# Side-chain swaps in a nanobody directed at Clostridium FlgN

The target was the FlgN protein from Clostridium, or possibly one domain of it. The site lay on its helices and mixed charged, polar and hydrophobic side chains. All structures and effects on binding reported here were computed, not measured.

Target sequence: MEIDVEVIINKLEYKVNELTFRNKDLEKLGAIKDSLDEEYRCELIKEFLSLSLNNKNISITGDIARGNREIAQLRLNRDLAKIRYYSMKSSIENIKIEIEVLRGMLTWLSAEF

Starting nanobody: QVQLVESGGGLVQAGGSLTLSCVASGRTSGLVQMGWFRQAPGKEREFVAAISLVGDSTNYADSVKGRFTISRDDAKNTVYLQMNSLKPEETAVYYCAATKQWGLTSNPSDYDYWGQGTQVTVSS

The two are predicted to dock like this:
Amino acid sequence: MEIDVEVIINKLEYKVNELTFRNKDLEKLGAIKDSLDEEYRCELIKEFLSLSLNNKNISITGDIARGNREIAQLRLNRDLAKIRYYSMKSSIENIKIEIEVLRGMLTWLSAEF
Amino acid sequence: QVQLVESGGGLVQAGGSLTLSCVASGRTSGLVQMGWFRQAPGKEREFVAAISLVGDSTNYADSVKGRFTISRDDAKNTVYLQMNSLKPEETAVYYCAATKQWGLTSNPSDYDYWGQGTQVTVSS
């Protein structure tokens, strides 16, 4: 089976378009991740301060705050957003590698002619 | 805080079409999913459609598949519900909802923010 330069160029165009689309999604995932991390950190600190004002022994106050059901939900939301962000970032790196492979094939083919 | 404002409701004849809009404003950067619910008088709030704000995933109630289409415009922070071939039993108040939780869920308790609703009336 012969490798057609036109086929490689079409695959490259498709991958570049996919990369552009995925970069827009990564920007949105990044904004979501940062927003949910900020919300979690702020609410955790509020809970910690509230518990500290009502308890002279604060050695376990951090564990109590992190165990609050609402705080735990915010932590889960942040962690899931992080997972989705880094998963998309890894996918983008894979697309970049595919583009470099396709570019290398074009270079090799043009050098043989 | 997130505010959701619905528009586009009204009176339409059976078999007709209507497009609902929901504009999100405020601290919207953490929202991951939006959807539409409806509530007829004396009934519980019913799932209609949901859309992910990242990617292109959607979920529809079986009763509206093929007739309703949910879409979004990220530049306007707006979600649309195109309703075609409307039936009189679809008369209800339609609510826009949004969440910071993943899952593309049909469960109203999973949605954190709600609009005030817009009335849709389908006459026979």

Numbering is sequential along each chain and follows no antibody scheme. Every swap was made in the binder, and each variant was compared with its parent, the best design up to that point.

In the starting model, the binder's three recognition loops all reached the target. In CDR1, Ser29 hydrogen-bonded to target Ser35 and Val32 lay against target Ile32. In CDR2, the Leu53 backbone bonded to target Lys28, and Val54 rested on target Asp25 and Leu29. In CDR3, Lys100 formed a salt bridge with target Glu39, while Trp102 lay against target Leu29 and Arg84.

## Arginine in place of Gly55

With arginine in place of Gly55 in CDR2, predicted binding went down. The glycine had only grazed target Asp25, and the variant could not be placed reliably. Although arginine could in principle pair with that aspartate, the loop may have needed glycine's small size or backbone freedom.

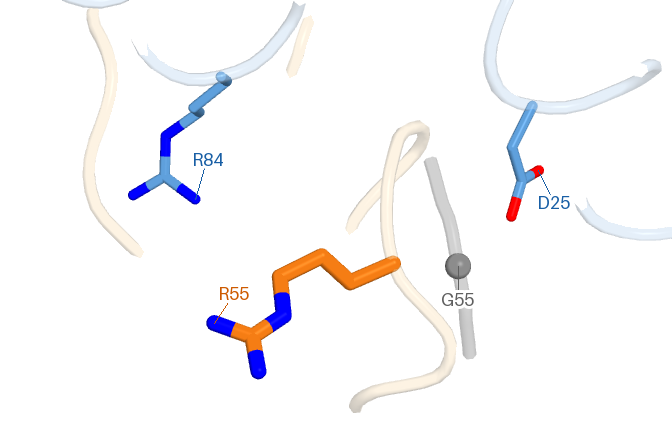
Arginine in place of Gly55, laid onto the parent's pose near target Asp25 and Arg84, with the old side chain gray, the new one orange and target residues blue. Each close-up shows one of several predicted models, with close polar atoms joined by dashes; the description keeps to bonds found in a majority of the models.

## Alanine in place of Leu53, glutamate in place of Val54

This double CDR2 variant was predicted to lose affinity, and it had no dependable pose. Val54 had rested on target Asp25 and Leu29, so glutamate would have brought a negative charge beside an acid and a hydrophobic side chain. That mismatch was a plausible cause, although the alanine was not tested separately.

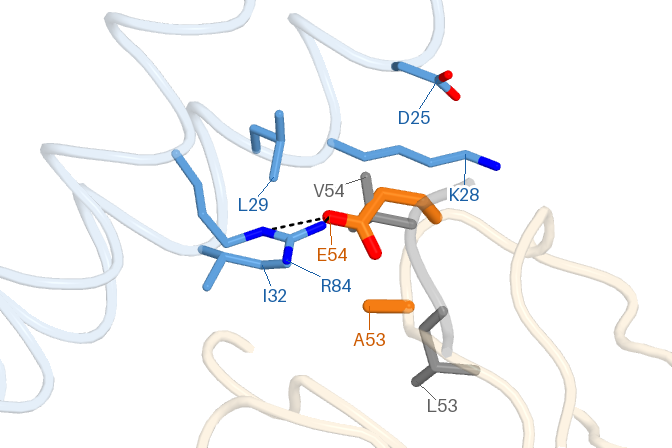
Alanine at 53 and glutamate at 54, with target Asp25, Lys28, Leu29, Ile32 and Arg84.

## Arginine in place of Gln101

When this CDR3 swap was modeled, the complex was stabilized. Glutamine had only brushed target Asn77, whereas the longer arginine lay against target Gln73. Binder Trp102 also gained contact with target Leu80, and the Gly30 backbone bonded to target Ser35, suggesting that the whole interface had settled more closely. The variant became the parent.

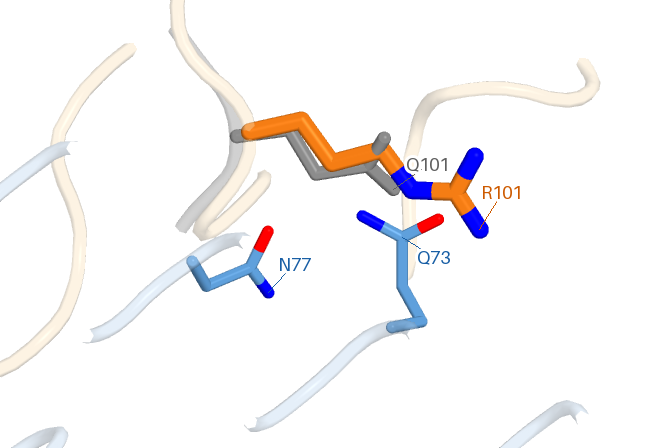
Arginine in place of Gln101, with target Gln73 and Asn77.

## Arginine in place of Ser29 and Lys100, isoleucine in place of Gly55, aspartate in place of Asn107

Predicted affinity for this variant was severely compromised, and no trustworthy pose emerged. Ser29 had bonded to target Ser35 and Lys100 had paired with target Glu39, while Gly55 and Asn107 had contributed little direct contact. Bulkier side chains may have crowded the interface, but no single swap could be blamed.

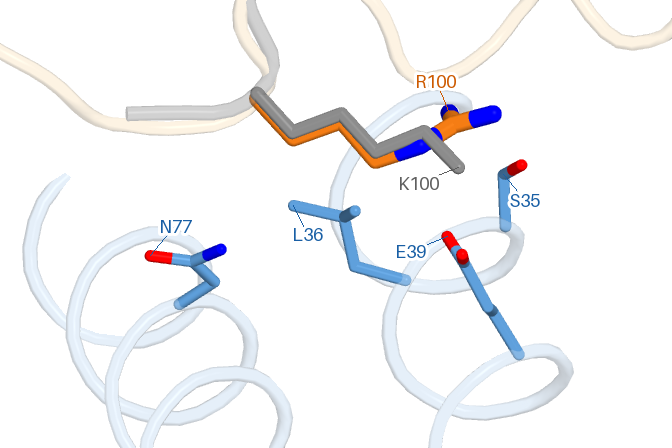
Arginine in place of Lys100, with target Ser35, Leu36, Glu39 and Asn77.

## Lysine in place of Arg27, proline in place of Gly30, isoleucine in place of Val32, phenylalanine in place of Leu53

With these swaps in CDR1 and CDR2, predicted binding fell sharply and the pose became uncertain. In the parent, Arg27 had paired with target Glu38, Val32 had touched target Ile32, and the Gly30 backbone had bonded to target Ser35. Proline restricts the backbone and lacks an amide hydrogen, which made it one suspect among the four.

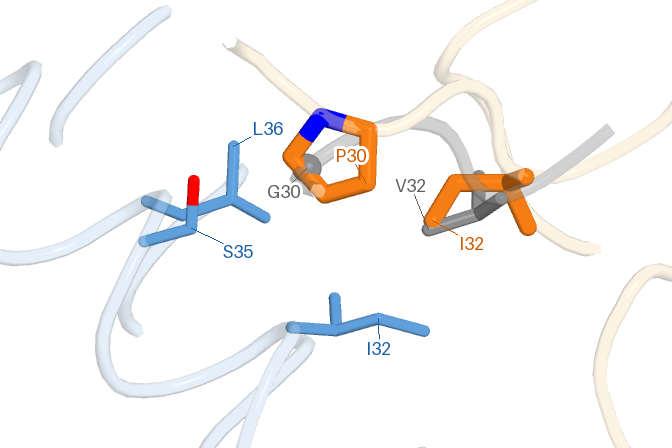
Proline at 30 and isoleucine at 32, with target Ile32, Ser35 and Leu36.

## Valine in place of Gly30

The variant with this single CDR1 swap was expected to lose affinity. It could not be positioned with confidence, so its contacts were unknown. In this parent, a branched side chain may have disturbed the backbone hydrogen bond to target Ser35.

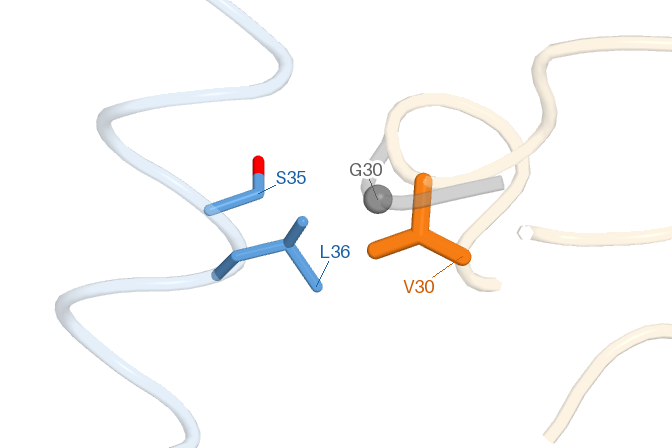
Valine in place of Gly30, with target Ser35 and Leu36.

## Histidine in place of Gly30, tyrosine in place of Arg101

When these swaps were modeled, the complex was strongly destabilized and had no reliable pose. They put rings where glycine had bonded to target Ser35 and where flexible arginine had met target Gln73. Either ring might have fitted poorly.

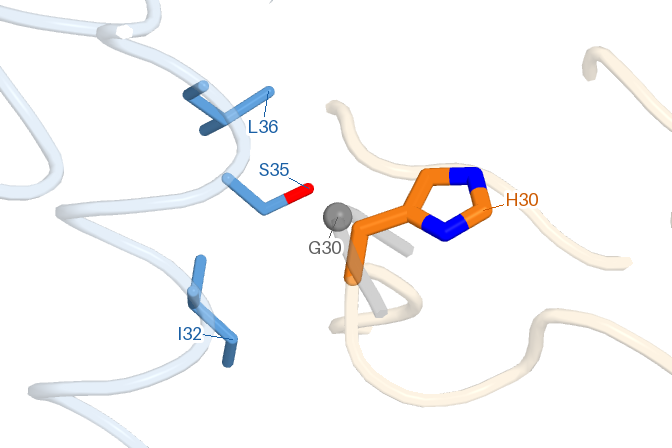
Histidine in place of Gly30, with target Ile32, Ser35 and Leu36.

## Arginine in place of Lys100, asparagine in place of Arg101

Predicted affinity for this CDR3 pair was badly compromised, leaving the pose unresolved. Arginine kept the charge with which Lys100 had engaged target Glu39, but added bulk near target Leu36. Asparagine was probably too short to reach target Gln73 as Arg101 had.

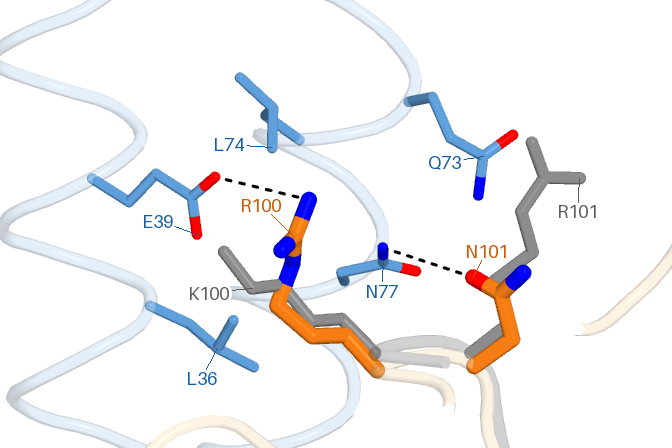
Arginine at 100 and asparagine at 101, with target Leu36, Glu39, Gln73, Leu74 and Asn77.

## Glutamate in place of Leu53, serine in place of Thr99 and Lys100, aspartate in place of Gly103

With these four swaps, predicted binding went up. Position 100 gave up its salt bridge to target Glu39 and instead bonded through its backbone to target Asn77. Binder Trp102 also moved against Asn77 and hydrogen-bonded to its backbone, so the small serine may have let CDR3 sit closer.

Glu53 made a backbone bond to target Lys28, which the parent's leucine had only grazed. Binder Val54 gained contact with that lysine too, while Val32 left target Ile32. Positions 99 and 103 made no steady contact before or after. The credit could not be divided, and all four swaps were carried forward.

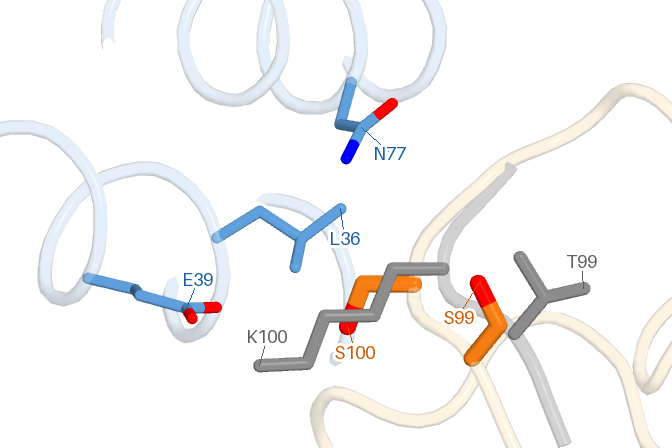
Serines at 99 and 100, with target Leu36, Glu39 and Asn77.

## Valine in place of Gly30, leucine in place of Ser52

This variant was predicted to gain affinity. Glycine had by now only skimmed target Ser35 and Leu36, whereas valine made hydrophobic contact with Leu36. Leu52 in CDR2 just reached target Arg84. Binder Ser29 gained contact with target Ala31 and Ser100 with Leu36, while Trp102 left target Ile32.

The same valine had fared worse earlier, when Gly30 still bonded to Ser35. Its effect therefore seemed to depend on context, whether the altered parent or the accompanying leucine. Both swaps were kept.

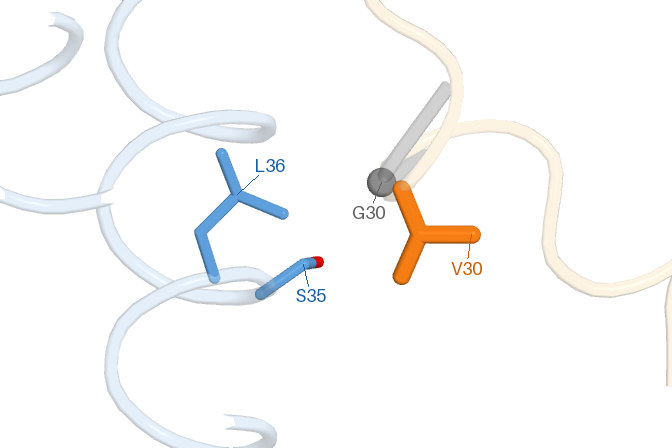
Valine in place of Gly30, with target Ser35 and Leu36.

## Tyrosine in place of Trp102

When this CDR3 swap was modeled, the complex was destabilized. Tryptophan had spanned target Leu29, Asn77, Leu80, Ala81 and Arg84 and bonded to the Asn77 backbone. Tyrosine retained only Leu80, Ala81 and Arg84, and binder Ser100 also lost its hold on target Leu36 and Asn77. The pocket apparently needed the broad indole ring and its hydrogen-bond donor.

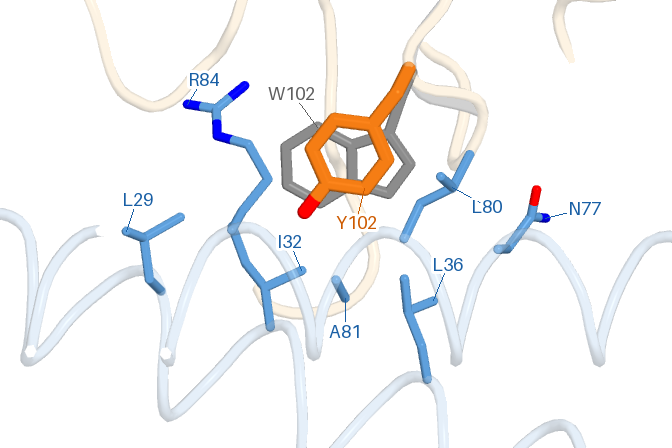
Tyrosine in place of Trp102, with target Leu29, Ile32, Leu36, Asn77, Leu80, Ala81 and Arg84.

## Threonine in place of Glu53

Predicted affinity for this CDR2 swap was essentially unaltered. Threonine lost the salt bridge that Glu53 made with target Lys28 in this parent, but kept the backbone hydrogen bond. The charge pair thus appeared to add little, and the parent was retained.

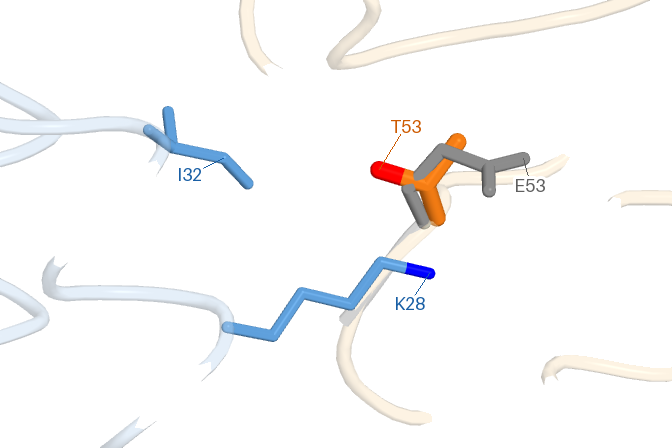
Threonine in place of Glu53, with target Lys28 and Ile32.

## Alanine in place of Gly55, lysine in place of Arg101

With these conservative swaps, predicted binding dropped steeply. Alanine grazed target Asp25 as glycine had. Lysine still touched target Gln73 but lacked the hydrogen bond that arginine made in this parent. Binder Ser29 lost target Ala31 and Ser35, and Ser100 lost target Leu36, although Trp102 regained target Ile32. Either small change may have shifted the whole interface.

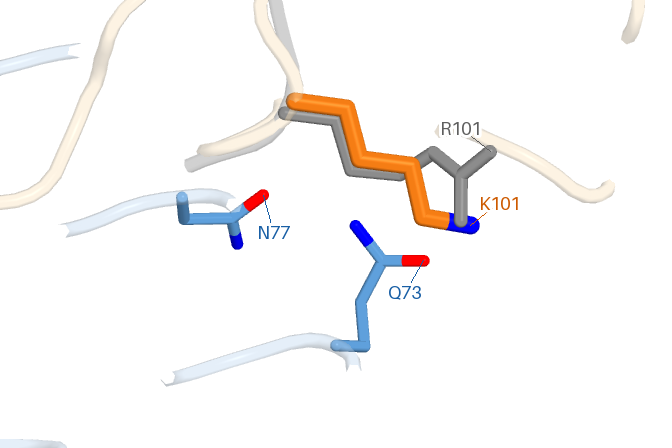
Lysine in place of Arg101, with target Gln73 and Asn77.

## Aspartate in place of Leu31, leucine in place of Gly55, glutamine in place of Ser100, glycine in place of Arg101

This variant was expected to lose much of its affinity, and no convincing pose was found. It removed the side chain that bonded to target Gln73, enlarged positions 55 and 100, and placed a charge near hydrophobic target Ile32. Any of these could have contributed.

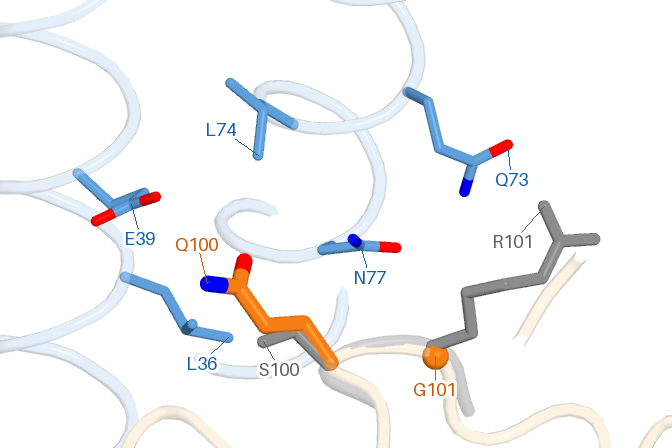
Glutamine at 100 and glycine at 101, laid onto the parent's pose with target Leu36, Glu39, Gln73, Leu74 and Asn77.

## Glutamine in place of Arg27, tryptophan in place of Ser29, isoleucine in place of Val54, glutamate in place of Arg101

When these swaps were modeled, the complex was greatly destabilized and could not be placed reliably. Glutamine could not preserve the salt bridge to target Glu38, and tryptophan was far bulkier than the serine beside target Ala31 and Ser35. Glutamate reversed the charge facing target Gln73, while isoleucine was a milder change near target Leu29. Their effects were not separable.

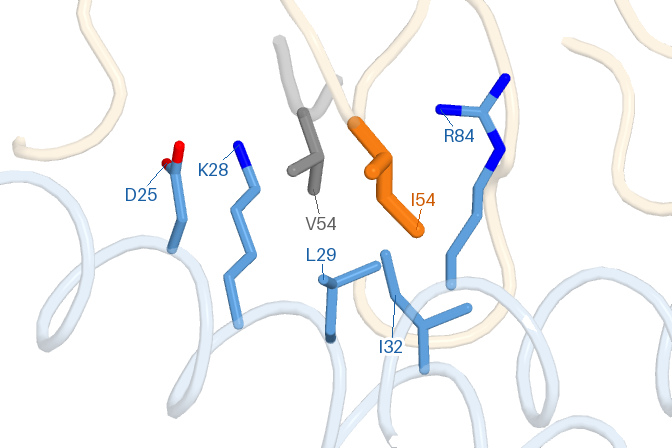
Isoleucine in place of Val54, laid onto the parent's pose with target Asp25, Lys28, Leu29, Ile32 and Arg84.

## Asparagine in place of Ser29, threonine in place of Leu52, glycine in place of Ser100, lysine in place of Arg101

Predicted affinity for this set was heavily compromised, with no dependable pose. Leu52 had made little contact, but the other three residues had hydrogen-bonded to target Ser35, Asn77 and Gln73, respectively. Disturbing them together may have loosened both CDR1 and CDR3.

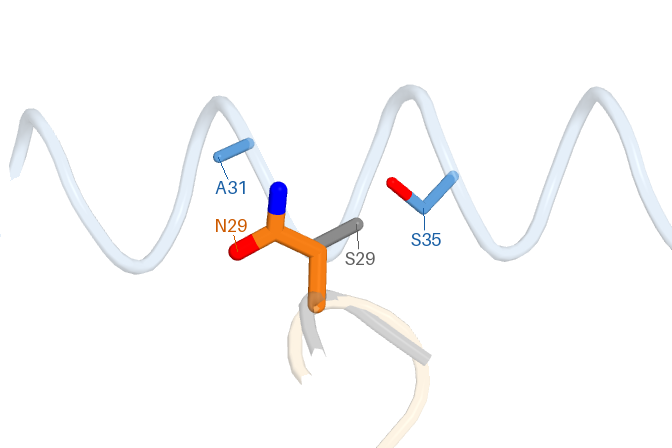
Asparagine in place of Ser29, with target Ala31 and Ser35.

## Lysine in place of Ser100, serine in place of Arg101

With this CDR3 pair, predicted binding went down markedly. Lysine restored the salt bridge to target Glu39 and kept the contacts with target Leu36 and Asn77. Binder Val30 and Trp102 also gained contacts, with target Ser35 and Ile32 respectively. Ser101, however, only brushed target Gln73 and Asn77. The lost hydrogen bond to Gln73 may have outweighed those gains, although neither swap was isolated.

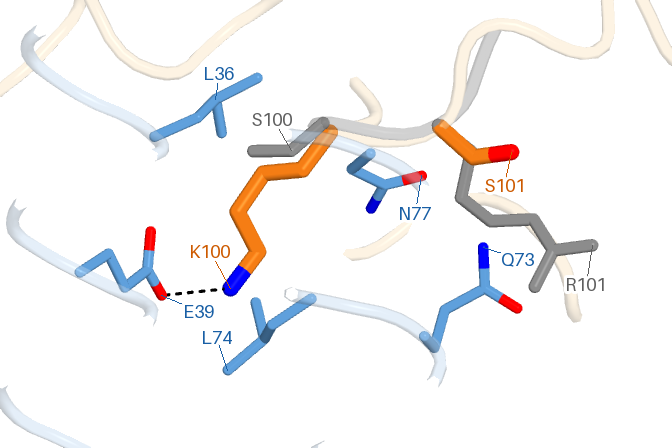
Lysine at 100 and serine at 101, with target Leu36, Glu39, Gln73, Leu74 and Asn77.

## Isoleucine in place of Val54

This CDR2 variant was predicted to keep about the parent's affinity. Isoleucine stayed against target Lys28 and Leu29 and exchanged target Asp25 for Ile32. Binder Ser100 lost target Leu36, and framework Asp74 came near the like-charged Asp25. These changes seemed to cancel, and the parent was retained.

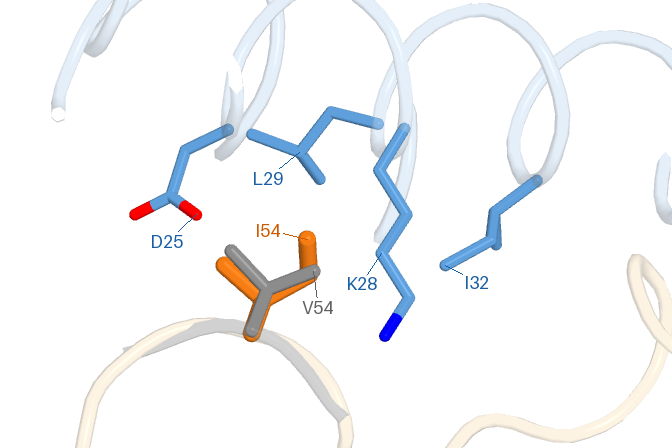
Isoleucine in place of Val54, with target Asp25, Lys28, Leu29 and Ile32.

## The resulting design and the target's preferences

The best design carried Val30, Leu52, Glu53, Ser99, Ser100, Arg101 and Asp103. Its predicted binding was far better than that of the starting nanobody, and its interface was modeled with moderate confidence.

Final nanobody: QVQLVESGGGLVQAGGSLTLSCVASGRTSVLVQMGWFRQAPGKEREFVAAILEVGDSTNYADSVKGRFTISRDDAKNTVYLQMNSLKPEETAVYYCAASSRWDLTSNPSDYDYWGQGTQVTVSS

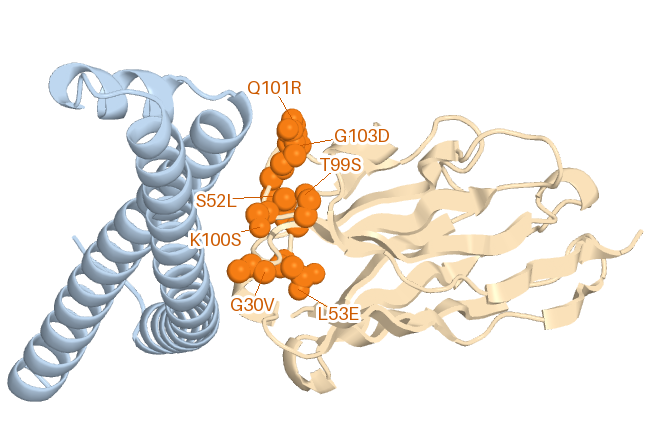
The whole final complex, with the target pale blue, the binder pale orange and side chains that differ from the start as orange spheres.

The predictions favored a CDR3 with tryptophan at 102, spanning target Leu29, Asn77, Leu80, Ala81 and Arg84, and arginine at 101, reaching target Gln73. Serine at 100 suited the backbone approach to target Asn77, and a salt bridge to target Glu39 was dispensable.

In CDR1, the favored design paired Arg27 with target Glu38 and kept a small hydrogen-bonding serine at 29 for target Ser35. Valine at 30 covered target Leu36, but was favored only alongside other swaps. In CDR2, glutamate or threonine at 53 supported the backbone bond to target Lys28, and valine or isoleucine at 54 suited target Leu29.

The predictions argued against replacing Trp102 with a smaller ring or giving Gly55 a side chain. Every variant that replaced Arg101 or Ser29, or put an acid at 54, also fared worse, though always in combination with other swaps.